Substitutions in a minibinder directed at a bacterial PIN domain nuclease

The target is a bacterial PIN domain nuclease. The site is a largely hydrophobic helical surface bordered by loops and strands, which a 94-residue minibinder meets mainly through its second and fourth helices. All structures and effects on binding described here come from computation, not experiment.

Target sequence: MAYLVDTNLLLRSVEPHHPMYGDTVNAISTLAVAGIGLFVASQNLVEFWRSATRPVDRNGLGFTVAEAEAELQRLETLFPVLPDVPEIYPEWRRIVLQYRVMGVNVHDARLVAVMRVHGLTHILTFNTGDFTRYSGEITSIHPATVTP

Starting binder sequence: GEELFKEIMKKLTTEDAKKAGWDFFLDTVQLVQEYVEKKDLNDPKDRKEFEKKSQKLVKILAKKTGISEEDVREMHDFVAELIIPVIKMQREAQ

The two are predicted to dock like this:
Amino acid sequence: MAYLVDTNLLLRSVEPHHPMYGDTVNAISTLAVAGIGLFVASQNLVEFWRSATRPVDRNGLGFTVAEAEAELQRLETLFPVLPDVPEIYPEWRRIVLQYRVMGVNVHDARLVAVMRVHGLTHILTFNTGDFTRYSGEITSIHPATVTP
Amino acid sequence: GEELFKEIMKKLTTEDAKKAGWDFFLDTVQLVQEYVEKKDLNDPKDRKEFEKKSQKLVKILAKKTGISEEDVREMHDFVAELIIPVIKMQREAQ
Repeated sequence: MAYLVDTNLLLRSVEPHHPMYGDTVNAISTLAVAGIGLFVASQNLVEFWRSATRPVDRNGLGFTVAEAEAELQRLETLFPVLPDVPEIYPEWRRIVLQYRVMGVNVHDARLVAVMRVHGLTHILTFNTGDFTRYSGEITSIHPATVTP
Repeated sequence: GEELFKEIMKKLTTEDAKKAGWDFFLDTVQLVQEYVEKKDLNDPKDRKEFEKKSQKLVKILAKKTGISEEDVREMHDFVAELIIPVIKMQREAQ
């Protein structure tokens, strides 16, 4: 069994003082110890970089390029990156038509497409509400619900 | 193995203890990855070096948390044995 790890967990994992830090590190370590594969899409790392390098006063982490690179290297050693393959684009097209996906929601739809193409059925995310419409195809898991 | 891991996680109640546990987990993953990918744990020199570095990680977590070195060592070995298939999947996915 394998889970996709959403960008919001990646961000929380580098913020020890964030209220969600404990849930983040507990969920990841618990699933890993249970032998569950934990993966990211390249999209998650691109989003991590964007958010990490934004200024703090604009809801970013205020990382320099060097700091973001160092953390991204750690994340890549921890989470295998699912390859971008040609099948993702037509699967995304199917999903946005089927679920009538509009606006900024297309990005979460692309993560679902990545999961479907690579055979992942679960996504670990703090934003389970953003994935409710896809419940016929994937299961979203909130980190706080993961117990040892 | 898994039961000890669960017991140790329950003892990590403060932010500092959780961070120490997280750093230990990440450092263990990185150490195992280095020796599986770039070294050879069947080579006595590499294995001796790996064990020396592993013991440093064990001592750091034990000191920061008050958990015995014996229990931390057992948890380290459990985590290390679980990571090898994940590292192999990572290599195949790339």

Each round alters the incumbent, the best binder so far, and is judged against it.

Round 1 changes phenylalanine 5 to leucine, and predicted affinity goes down. In helix 1, Phe5 rests against target Ser29 and Val33. The variant cannot be placed reliably on the target, perhaps because leucine covers less surface than the ring. The starting design remains the incumbent.

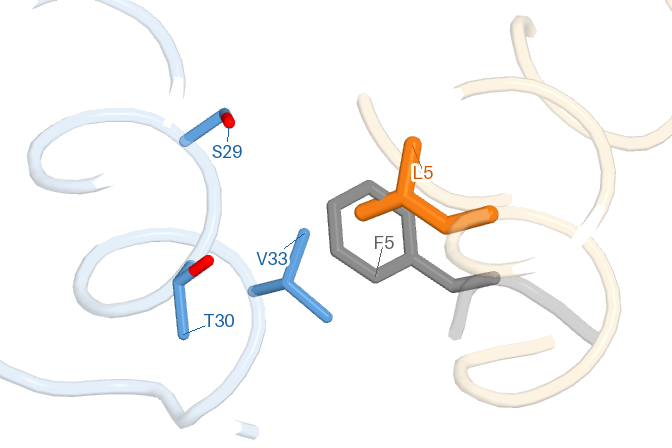
Phenylalanine 5 (gray) to leucine (orange), with target Ser29, Thr30 and Val33 (blue). Each close-up shows one of several predicted models, with close polar atoms joined by dashes; some don't hold up in repeat predictions, and the text doesn't count them.

Round 2 pairs lysine 19 to alanine with glutamine 90 to arginine. If these substitutions were made, binding would probably be compromised. Lys19 in helix 2 originally touches target Pro16, and Gln90 in helix 4 touches target Pro80. No dependable complex emerges, so blame cannot be assigned, and neither change is kept.

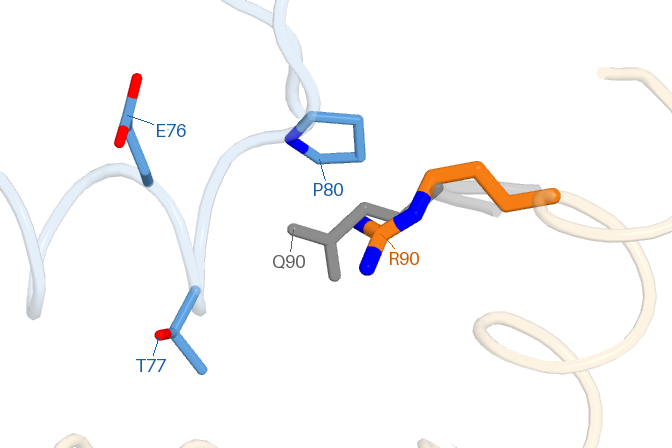
Glutamine 90 to arginine, with target Glu76, Thr77 and Pro80.

In round 3, changing lysine 19 to methionine is expected to lower binding. Methionine could in principle lie against target Pro16 as lysine does, but its binding geometry is uncertain. The lost charge may matter, and Lys19 stays.

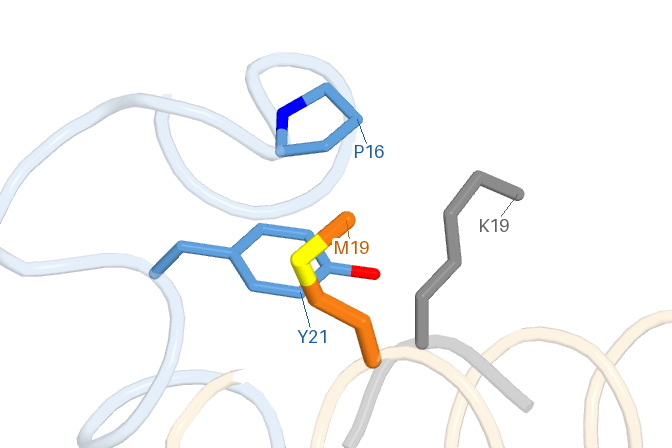
Lysine 19 to methionine, with target Pro16 and Tyr21.

Round 4, glutamine 90 to lysine, is predicted to be affinity-reducing. The contact with target Pro80 gives way to an unresolved arrangement. Together with the arginine variant, this suggests that a long, positive side chain suits the position poorly. The incumbent stands.

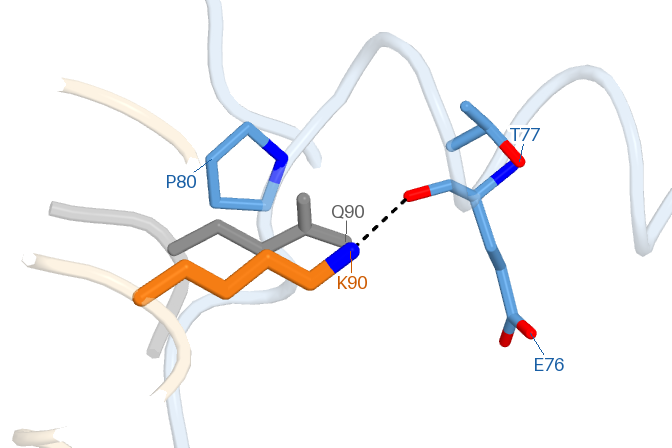
Glutamine 90 to lysine, with target Glu76, Thr77 and Pro80.

Under round 5's substitution, leucine 82 to isoleucine, computed affinity goes up sharply. Both side chains reach from helix 4 to target Val33. Branching nearer the backbone may fit better, but the unchanged contact does not explain so large an effect. This variant becomes the incumbent.

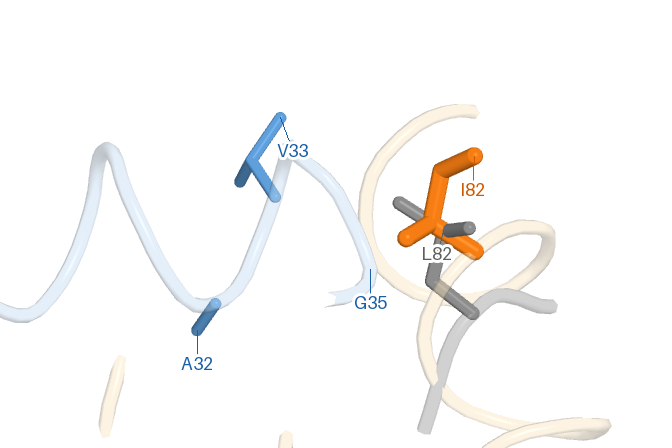
Leucine 82 to isoleucine, with target Ala32, Val33 and Gly35.

Round 6 takes phenylalanine 78 to tryptophan, which would probably improve binding. The larger helix 4 ring still meets target Val33, and contacts appear elsewhere: binder Gln33 with target Thr77, binder Val79 with target Val33, and binder Ile83 with target Ala32. The indole may subtly reseat the helices. Trp78 is carried forward.

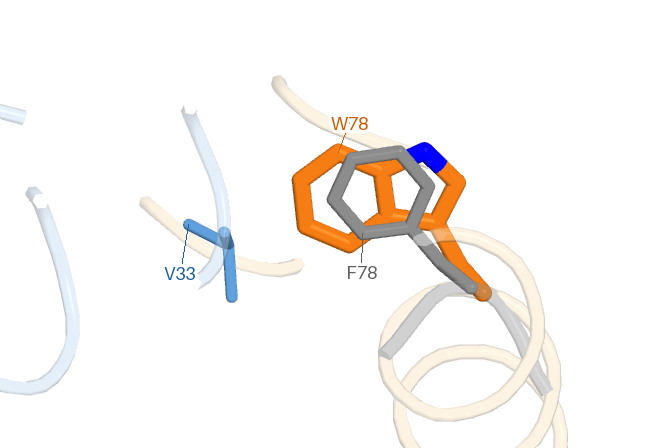
Phenylalanine 78 to tryptophan, with target Val33.

Introducing leucine 26 to threonine, aspartate 27 to alanine and glutamine 33 to arginine in round 7 is expected to raise binding. All lie in helix 2. Leu26 leans on target Arg74 and Leu78, whereas Thr26 keeps the Leu78 contact and hydrogen-bonds to Arg74. Ala27 gives up a salt bridge to that arginine. Arg33 retains glutamine's contact with target Thr77, bonds to its backbone and reaches target Pro80, while binder Ile83 eases off target Ala32. The new hydrogen bonds plausibly outweigh the losses, though no single substitution can be credited. All three are kept.

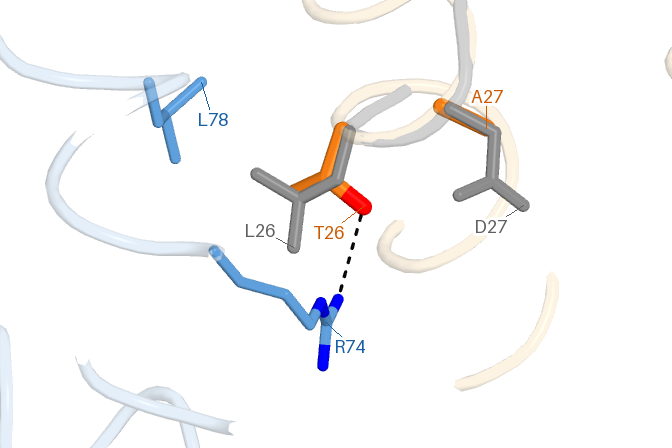
Leucine 26 to threonine and aspartate 27 to alanine, with target Arg74 and Leu78.

Round 8, glutamate 15 to threonine with glutamine 90 to methionine, is modelled as roughly affinity-neutral. In helix 2, Glu15 touches and hydrogen-bonds to target His17, while Thr15 meets target Pro16 instead. Gln90 by now bonds to the backbone of target Leu38. Methionine forfeits that bond, but holds target Phe39 and Pro80 and adds Gly37. Nonpolar contact may offset the lost bonds. The incumbent is unchanged.

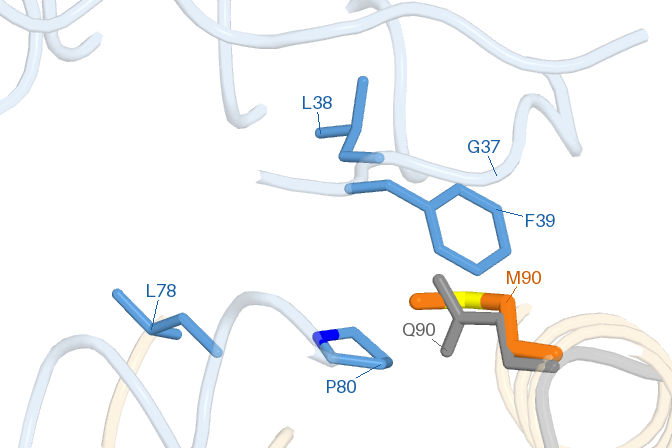
Glutamine 90 to methionine, with target Gly37, Leu38, Phe39 and Pro80.

Under glutamate 15 to valine and isoleucine 83 to leucine, in round 9, predicted affinity goes up. Val15 loses the hydrogen bond to target His17 but lies against both that residue and Pro16, whose rings suit a nonpolar neighbor. Binder position 83 only grazes target Ala32 before and after. The contacts point toward valine without isolating it, and both substitutions join the incumbent.

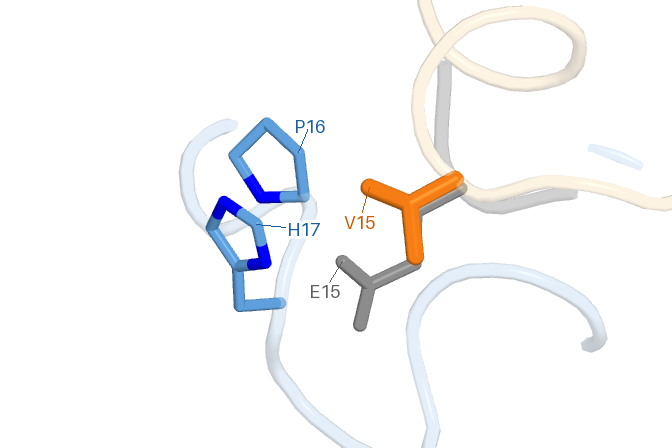
Glutamate 15 to valine, with target Pro16 and His17.

Round 10 combines isoleucine 82 to lysine with alanine 93 to methionine. If both were made, binding would probably improve. Lys82 maintains contact with target Val33, presumably through its hydrocarbon stem. Near the end of helix 4, Met93 keeps alanine's contact with target Phe39 and extends to target Ala2. Binder Met89 also gains Phe39, while binder Phe5 loses target Thr30. Fuller coverage of the hydrophobic strand surface is a possible cause, although the substitutions are not separated. Both are retained.

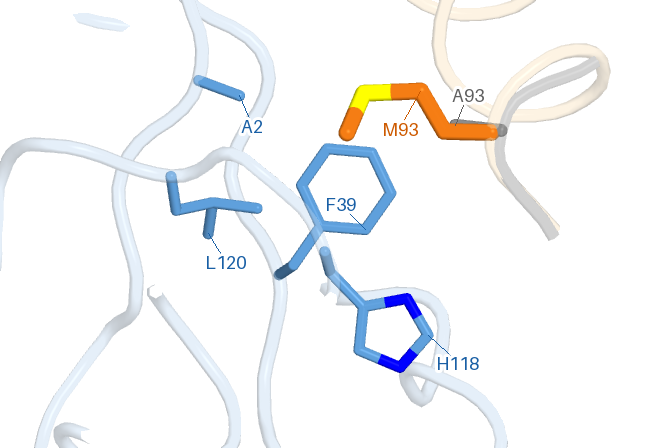
Alanine 93 to methionine, with target Ala2, Phe39, His118 and Leu120.

Introducing phenylalanine 5 to isoleucine and lysine 19 to arginine in round 11 is predicted to lower binding. Arg19 still touches target Pro16, but Ile5 lacks the ring's hold on target Ser29 and Val33. Binder Lys18 also leaves target Tyr21 and Gly22, and binder Trp22 loses its hydrogen bond to target Ser13. As in round 1, a smaller residue 5 seems inadequate, though arginine may contribute. The pair is dropped.

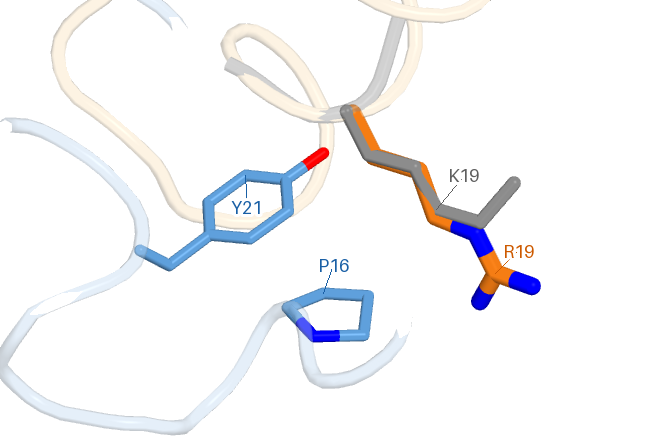
Lysine 19 to arginine, with target Pro16 and Tyr21.

Round 12, tryptophan 22 to histidine with glutamine 90 to isoleucine, is computed to be strongly affinity-reducing. From helix 2, Trp22 nestles among target Ser13, Tyr21, Val25, Ile28 and Leu78 and bonds to the Ser13 backbone. Histidine offers much less hydrophobic surface, and isoleucine cannot reproduce glutamine's bond to target Leu38. Without a trustworthy model of the variant complex, both explanations are inferences. The incumbent stays.

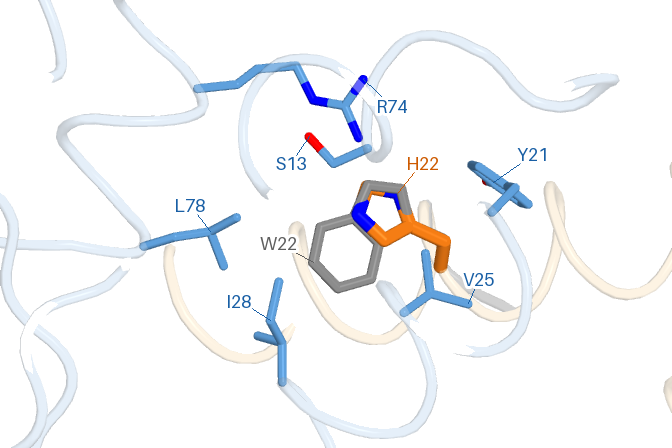
Tryptophan 22 to histidine, overlaid on the incumbent's pose, with target Ser13, Tyr21, Val25, Ile28 and Leu78.

Under round 13's substitutions, phenylalanine 25 to methionine and leucine 83 to phenylalanine, predicted affinity falls steeply. Phe25 in helix 2 spans target Ser29, Ala32 and Leu78, of which methionine keeps only Ser29. Leu83 now rests on Ala32, which Phe83 merely brushes, and binder Lys82 loses target Val33. Either the missing ring at 25 or the added bulk at 83 could loosen the interface. Neither is adopted.

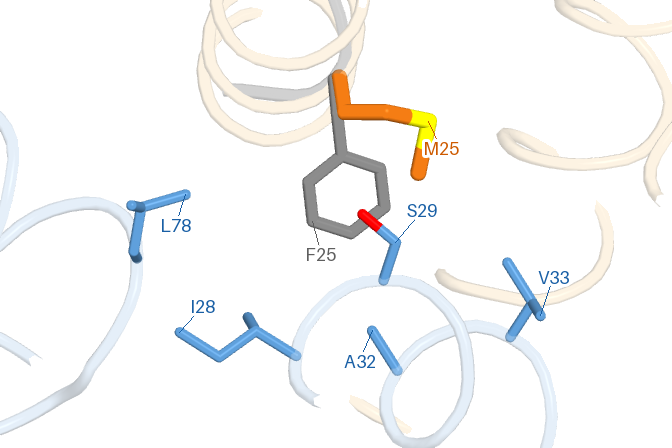
Phenylalanine 25 to methionine, with target Ser29, Ala32 and Leu78.

Round 14 changes methionine 9 to alanine, which would probably leave binding about the same. Met9 in helix 1 only skims target Asn26 and Ser29, and alanine makes no lasting contact. Binder Lys18 loses target Gly22 and binder Phe25 loses target Ala32, apparently at little cost. The position seems peripheral, and the incumbent keeps Met9.

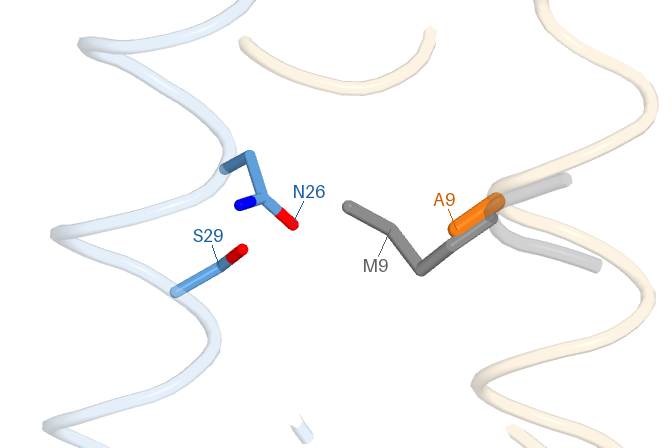
Methionine 9 to alanine, with target Asn26 and Ser29.

Introducing threonine 26 to methionine, tryptophan 78 to phenylalanine and valine 79 to leucine in round 15 is expected to lower binding. Met26 touches target Arg74 and Leu78 but lacks threonine's hydrogen bond. Phe78 still meets target Val33, though it reverses round 6, and Leu79 makes only glancing contact with Val33 where valine sits against it. Any of these could contribute, and none is kept.

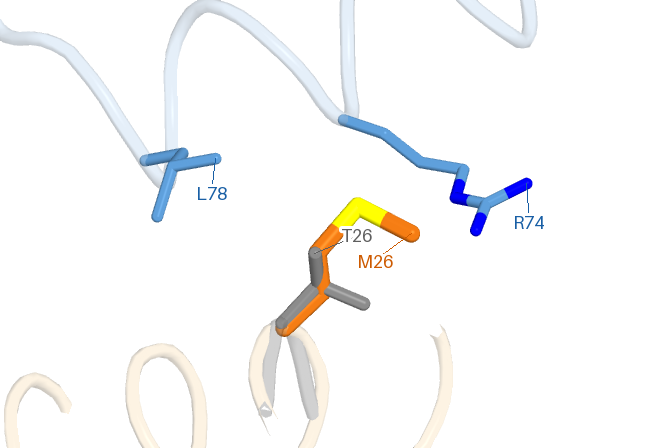
Threonine 26 to methionine, with target Arg74 and Leu78.

The best design is the round 10 variant, predicted to bind far better than the start. It carries Val15, Thr26, Ala27, Arg33, Trp78, Lys82, Leu83 and Met93.

Final binder sequence: GEELFKEIMKKLTTVDAKKAGWDFFTATVQLVREYVEKKDLNDPKDRKEFEKKSQKLVKILAKKTGISEEDVREMHDWVAEKLIPVIKMQREMQ

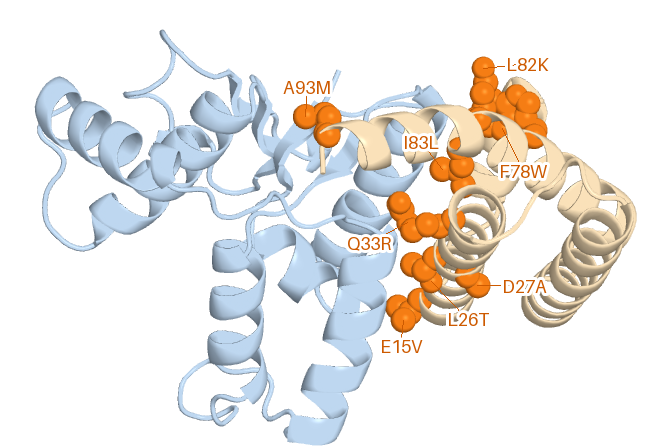
The final complex, with the target pale blue, the binder pale orange and side chains that differ from the start as orange spheres.

The predictions favor large aromatic side chains on the target's helical surface: binder Trp22 beside target Val25 and Ile28, Phe25 between target Ser29 and Leu78, and Phe5 and Trp78 against target Val33. Binder position 82 also meets Val33, preferring isoleucine to leucine and accepting lysine alongside Met93. At the margins, the favored designs place nonpolar Val15 on target Pro16 and His17, and Met93 on target Phe39. Their Thr26, Arg33 and Gln90 hydrogen-bond to target Arg74, the Thr77 backbone and the Leu38 backbone, respectively. Single substitutions argue against leucine at binder position 5, methionine at 19 and lysine at 90. Combined substitutions warn, with less certain attribution, against shrinking Trp22, removing the ring at 25 or enlarging residue 83.